Sequence edits in a minibinder modelled against a class II aldolase/adducin family protein from Klebsiella pneumoniae

Target sequence: ASDLLVLNADDESCAARPDVDATAWAIHGQIHQRLPDVRVVLHLHPVYTTSLACLATPQILPIDQNTARYFNRVAVDTLYGGMADTAAEGARLAGLLTDKRRLLMGNHGVLVTAPTIGEAFDDIWTLERACQILITAWSTGQPLKVL

Starting binder sequence: GNDDKFWKFFMMTDKDGGTVRILMRGENVSIDVDDDDLEKMFEDIAKFLAKVLKNADDDDKELRKFLKELLDELLDKFKDFGFFDDDDLDFLFN

Predicted complex (target, then binder):
Amino acid sequence: ASDLLVLNADDESCAARPDVDATAWAIHGQIHQRLPDVRVVLHLHPVYTTSLACLATPQILPIDQNTARYFNRVAVDTLYGGMADTAAEGARLAGLLTDKRRLLMGNHGVLVTAPTIGEAFDDIWTLERACQILITAWSTGQPLKVL
Amino acid sequence: GNDDKFWKFFMMTDKDGGTVRILMRGENVSIDVDDDDLEKMFEDIAKFLAKVLKNADDDDKELRKFLKELLDELLDKFKDFGFFDDDDLDFLFN
Repeated sequence: ASDLLVLNADDESCAARPDVDATAWAIHGQIHQRLPDVRVVLHLHPVYTTSLACLATPQILPIDQNTARYFNRVAVDTLYGGMADTAAEGARLAGLLTDKRRLLMGNHGVLVTAPTIGEAFDDIWTLERACQILITAWSTGQPLKVL
Repeated sequence: GNDDKFWKFFMMTDKDGGTVRILMRGENVSIDVDDDDLEKMFEDIAKFLAKVLKNADDDDKELRKFLKELLDELLDKFKDFGFFDDDDLDFLFN
């Protein structure tokens, strides 16, 4: 069964709750503050996109129409968990999102930004399908036909 | 207003341990999901928003409008992807 909770996040007692992730809270806040045109931040761990983020060189190669959409349009952060200060981490991640709307977070997952929730969900759905194509093709061990 | 200065946090944990967190401040929305199945994640977010809307105070018109707009946008994208037909969507509102 699901429990529905509605909390005022500015209430200091919320930070003591075990189900409030202070790191995610700080990072999302920094992104919204530093990128005022970003109304939606979506962070997820979809299987194929996360698999790509686990590669040493997590680059989407243009091997079909879907992957070509993302070639050179996804930021990559290889410094997973490297900063001790969550506000500094959020500021650093926001910097990577200045001219990109997708961020692969090394060994972790993905974060997308958008002006509307519909665009964010459309983008993450399409991005995951592109990553699925790429990871599946790579899994064959055969050379990729890069466009 | 003062509502623009407060984060509202909504949380749902299903019986399989998946968690959806939605943080809202003014018109800004942040969604954090610890599930790796994208289709299940979309379903869980839609069920979560519908449940929050169903339980929202009738007098909090700004919250209800905001939640309805989010849900409508999400469900419109579900139709584009072919996840639900109209019969499936009725269960979200009943």

Nothing was tested at the bench; all structures and all effects on binding are model predictions.

(1) Given K5A/D14Q/D35S, the mutant was expected to bind about as well as the starting design. Binder Lys5, in a loop, had only grazed target Asp10, and alanine made no lasting contact. Strand residue Gln14 brushed target Ser2 as aspartate had, while loop residue Ser35 lay lightly against target His45 and now Pro46. These positions were peripheral, which probably explained the tolerance. The starting design remained the running best.

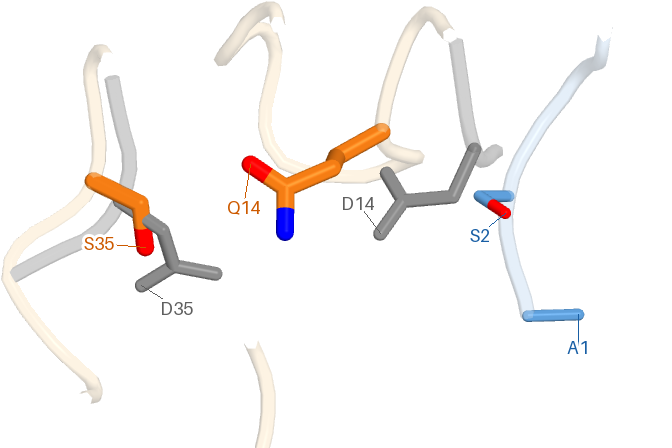
D14Q and D35S with target Ala1 and Ser2; in the close-ups, old side chains are gray, new ones orange and target residues blue. These views use one predicted model apiece and draw its polar contacts as dashes; the text follows the consensus of the predictions, so the two can differ.

(2) V29W was predicted to be strongly detrimental to binding relative to the running best. Val29, in the binder's third strand, had paired through its backbone with target Arg39 and Val41 and hydrogen-bonded to His32. With tryptophan, no reliable complex was obtained. Valine is compact and favors strands, and the much larger indole probably could not fit while the backbones stayed paired. The edit was dropped.

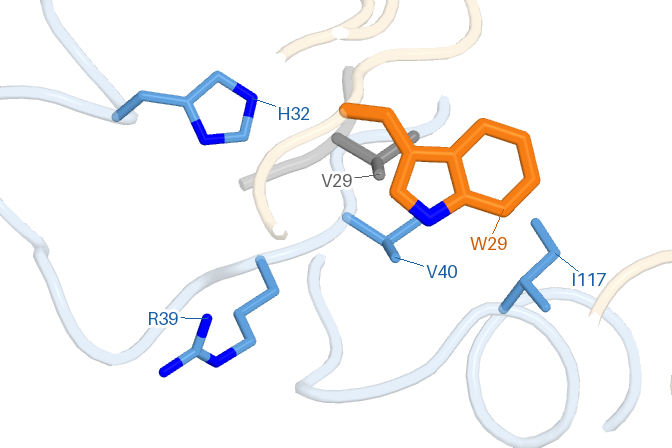
V29W with target His32, Arg39, Val40 and Ile117.

(3) Predicted binding under V33S was improved. Further along the same binder strand, Ser33 kept the backbone hydrogen bonds that valine had made to target His43 and His45, but gave up the packing against Leu44. Elsewhere, binder Leu23 gained contact with target Trp25. A small polar side chain may have suited the end of the strand pairing, although the contacts did not clearly explain the gain. This mutant became the running best.

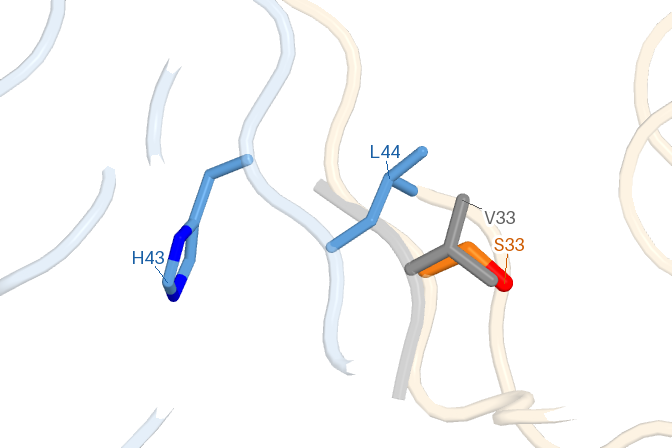
V33S with target His43 and Leu44.

(4) Following N28K, modelled binding was essentially unaltered. Asn28, at the start of the binder's third strand, had rested against target His32. Lysine kept that contact and added a hydrogen bond to the His32 backbone, and binder Asp32 gained one to target His28. The additions brought no evident advantage, perhaps because exposed polar groups are already well satisfied by water. Asn28 was retained.

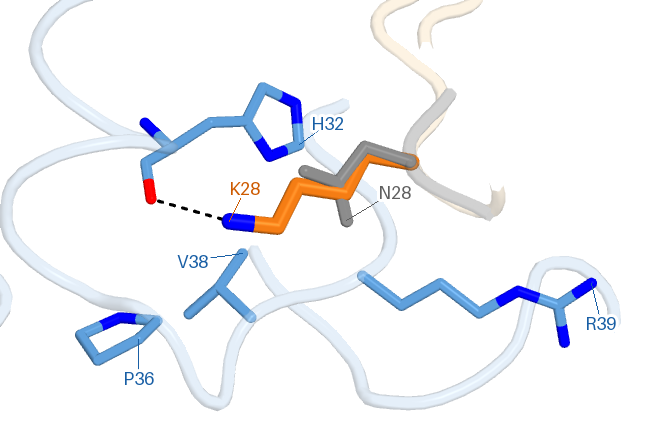
N28K with target His32, Pro36, Val38 and Arg39.

(5) Mutant T13Y/I31L/S33Y gave a large loss in predicted affinity and could not be placed reliably on the target. Binder Thr13 had scarcely reached target Ser2 and Asp3. Ile31, however, had paired with the backbone of target Val41 and His43 and packed against Leu42 and Phe121, and Ser33 had continued that pairing. Leucine favors strands less than isoleucine does, and tyrosine at position 33 may have crowded the interface, but the three effects could not be separated. None of the edits was kept.

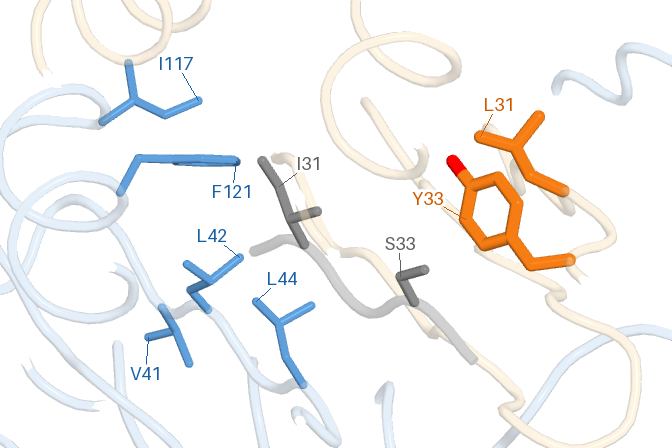
I31L and S33Y, laid onto the earlier design's pose, with target Val41, Leu42, Leu44, Ile117 and Phe121.

(6) Given K5H, the mutant was expected to roughly equal the running best. Like alanine earlier, histidine in this binder loop lost the faint contact with target Asp10 and formed no stable replacement. Binder Lys51 also parted from target Leu4. The side chain at position 5 appeared to contribute little, and lysine stayed.

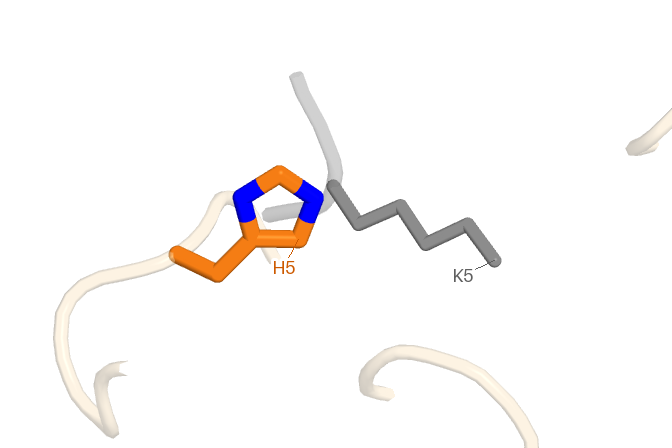
K5H, with the old binder laid onto the new pose and no target residue near enough to be drawn.

(7) F6E was predicted to be about neutral for binding. Phe6, in the binder's first strand, had lain against target Asp10. Glutamate instead packed and hydrogen-bonded with target Asn8, while binder Phe9 gained contact with target Trp25. This polar edge of the target seemed to accept an aromatic ring or a carboxylate about equally. The running best was unchanged.

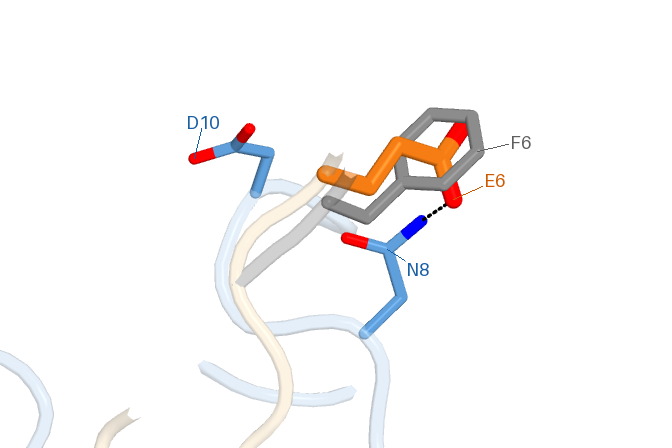
F6E with target Asn8 and Asp10.

(8) Predicted binding under V29W/D32T/F42Y was severely impaired, and no dependable pose emerged. The edits affected the pairing of binder Val29 with the target strand, the contact of Asp32 with target His43, and the packing of first-helix residue Phe42 against target Phe121, Ile124 and Trp125. V29W alone had produced the same result and was probably sufficient here. The other two edits did not rescue it, and their own effects remained unknown. The mutant was discarded.

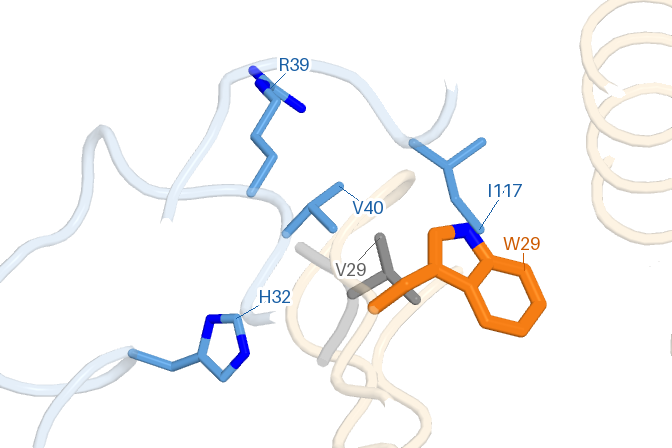
V29W with target His32, Arg39, Val40 and Ile117.

(9) Following W7Y/K8E/N28F, modelled binding was greatly reduced, again without a trustworthy complex. In the binder's first strand, Trp7 had only brushed target Ala9, and Lys8 had brushed target Leu7 and Ala9. Binder Asn28 had packed against target His32. These modest contacts did not explain so large an effect. The charge reversal at position 8, or a rigid ring where asparagine and flexible lysine had both fitted, might have disturbed the strands, but neither was tested alone. All three edits were dropped.

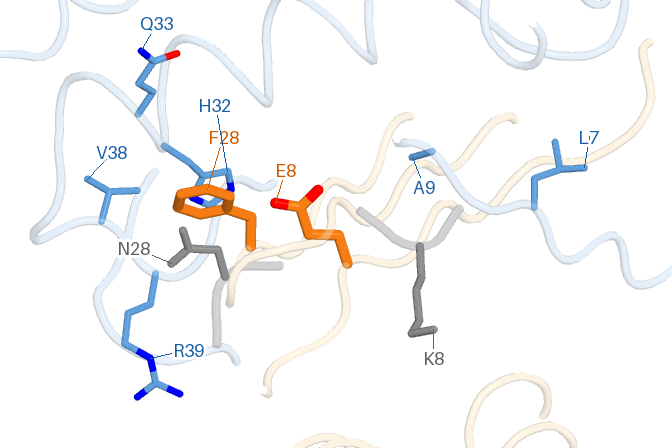
K8E and N28F, laid onto the earlier design's pose, with target Leu7, Ala9, His32, Gln33, Val38 and Arg39.

(10) Mutant E73Q gave a gain in predicted affinity. Glu73, in the binder's second helix, had faced the start of a target helix, hydrogen-bonding to Thr116 and the Gly118 backbone and packing against Ile117 and Gly118. Glutamine lost the Thr116 bond but bonded to the backbone of both Ile117 and Gly118, still resting on Ile117. The neutral amide may have preserved reach and hydrogen bonding while removing a negative charge near the target's acidic Glu119 and Asp122. The edit was carried forward in the new running best.

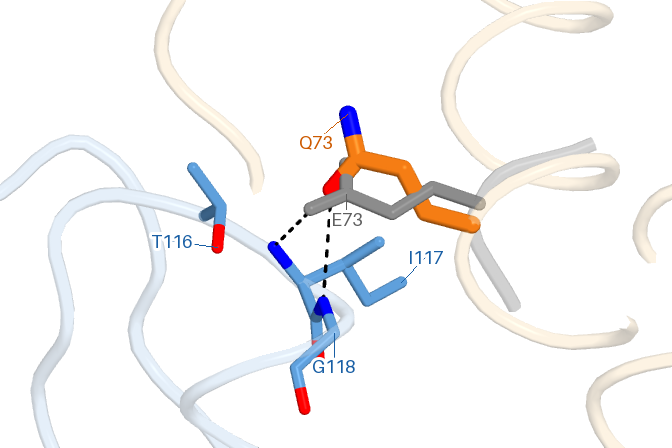
E73Q with target Thr116, Ile117 and Gly118.

(11) Given Q73V, the mutant was expected to fall short of the running best. Valine still packed against target Ile117, but its short nonpolar side chain could not hydrogen-bond to the backbone of Ile117 or Gly118. Binder Ile31 also lost contact with Ile117. Together with the preceding mutant, this suggested that the site favored a long, neutral polar group over hydrophobic contact alone. Gln73 was retained.

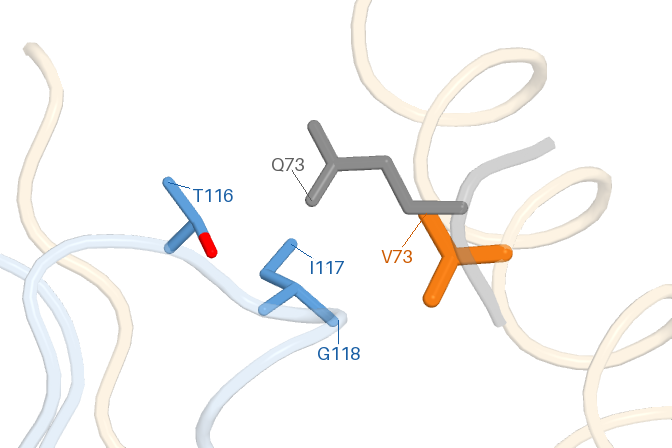
Q73V with target Thr116, Ile117 and Gly118.

(12) D36T/F81K was predicted to benefit binding relative to the running best. In the binder loop, Thr36 kept the packing against target Val47 but lost aspartate's backbone hydrogen bond to it. In the second helix, Phe81 had rested on target Asp122 and Trp125, whereas lysine formed a salt bridge with Asp122 and packed against Phe121 and Trp125. Nearby contacts rearranged: binder Glu39 reached Trp125 and Lys77 and Phe78 reached Phe121, while Ile31, Phe42 and Ile45 lost contact with Ile117, Trp125 and Phe121, respectively. Lysine plausibly suited this surface, offering a hydrocarbon stem to the rings and a positive tip to the acid, although its effect was not isolated. Both edits entered the running best.

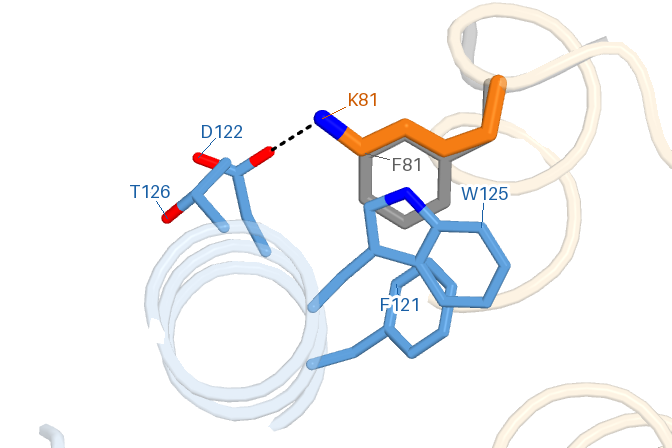
F81K with target Phe121, Asp122, Trp125 and Thr126.

(13) Predicted binding under T36N/E39D/F42Y was markedly impaired, and the binder shifted on the target. Asn36 touched target His45 as well as Val47. In the binder's first helix, Asp39 hydrogen-bonded to target Trp125, against which glutamate had packed. Tyr42 bonded to the target Phe121 backbone and packed on Phe121 and Trp125, but lost phenylalanine's contact with Ile124. Binder Ile31 and Ile45 regained hydrophobic contacts, while Leu74 left target Ile117 and Lys77 left Phe121. A hydroxyl in this nonpolar patch may have forced the shift, but F42Y was never tested alone. The edits were not kept.

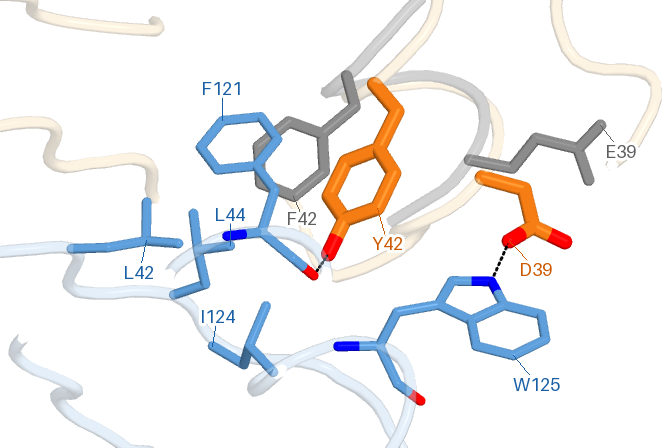
F42Y and E39D with target Leu42, Leu44, Phe121, Ile124 and Trp125.

(14) Following S30G, modelled binding was sharply reduced. Ser30, midway along the binder's third strand, had hydrogen-bonded to target His28 and His32 and packed against Trp25 and His28. Glycine only skimmed the two histidines and Val41. Binder Asp32 also moved from Trp25 to His28, and Lys81 lost contact with target Phe121. The loss probably reflected removal of a well-placed hydroxyl, together with glycine's tendency to loosen a strand. Ser30 was retained.

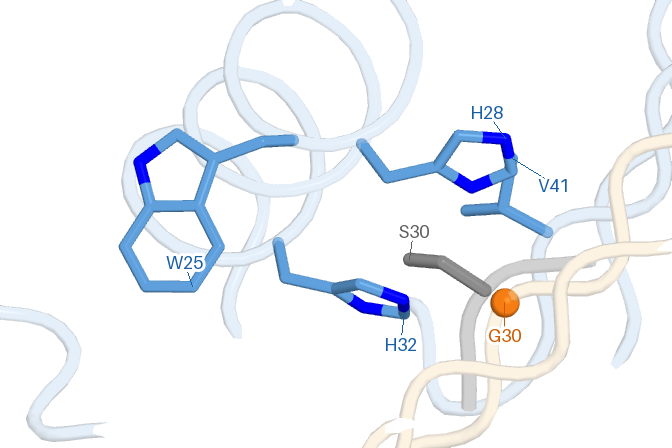
S30G with target Trp25, His28, His32 and Val41.

(15) Mutant W7L/L23Y/D35S gave a gain in predicted affinity. Binder Trp7 had packed only on target Ala9, whereas leucine paired with the backbone of target Leu7 and packed against that residue, Ala9 and Trp25. In the binder's second strand, Tyr23 kept leucine's contact with target Trp25, reached Val20 and hydrogen-bonded to its backbone. Binder Arg21 left Trp25 for target Asp21 and the Asp19 backbone, and binder Ser30 and Asp32 also lost contact with Trp25. Ser35 remained marginal, as in the first mutant. Better fit around Trp25 and Val20 was therefore a plausible cause, though no single edit could be credited. All three were kept.

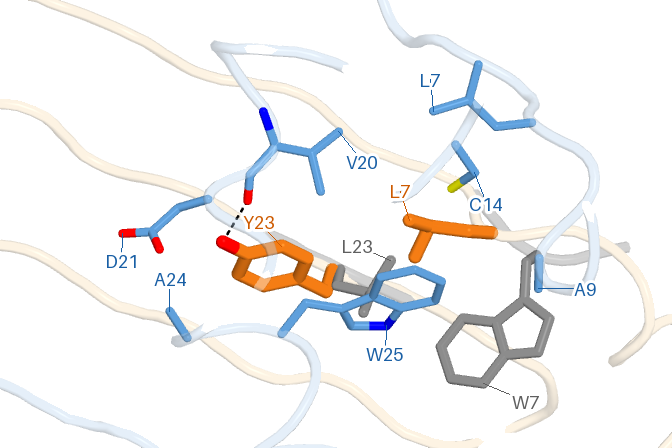
W7L and L23Y with target Leu7, Ala9, Cys14, Val20, Asp21, Ala24 and Trp25.

The last mutant was the best design overall. It carried W7L/L23Y/V33S/D35S/D36T/E73Q/F81K, had a confidently modelled interface, and was predicted to bind far better than the starting design.

Final binder sequence: GNDDKFLKFFMMTDKDGGTVRIYMRGENVSIDSDSTDLEKMFEDIAKFLAKVLKNADDDDKELRKFLKELLDQLLDKFKDKGFFDDDDLDFLFN

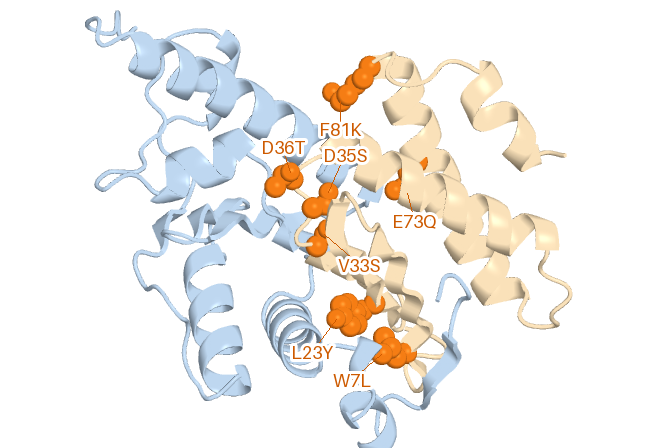
The whole final complex, with the target pale blue, the binder pale orange and side chains that differ from the start as orange spheres.

The predictions favored a binder that paired its backbone with two target segments, Leu5 to Ala9 and Arg39 to His43. Along the second, they favored compact side chains at binder positions 29 to 33: valine at 29, a serine hydroxyl at 30 for target His28 and His32, isoleucine at 31 against Leu42, and serine at 33. Near the first, the best design placed leucine at 7 and tyrosine at 23 against target Trp25, with Arg21 and Arg25 meeting target Asp21 and Asp10.

On the target helix bearing Ile117, Phe121, Ile124 and Trp125, the favored designs packed nonpolar binder residues, including Leu38, Phe42 and Leu74. They bordered these with a neutral amide at 73 for the exposed target backbone and a lysine at 81 for Asp122. Binder positions 5, 6, 14 and 35 tolerated the substitutions tried. The predictions argued against tryptophan at 29, glycine at 30 and valine at 73, and, less certainly because other edits accompanied them, against aromatic rings at 28 or 33 and tyrosine at 42.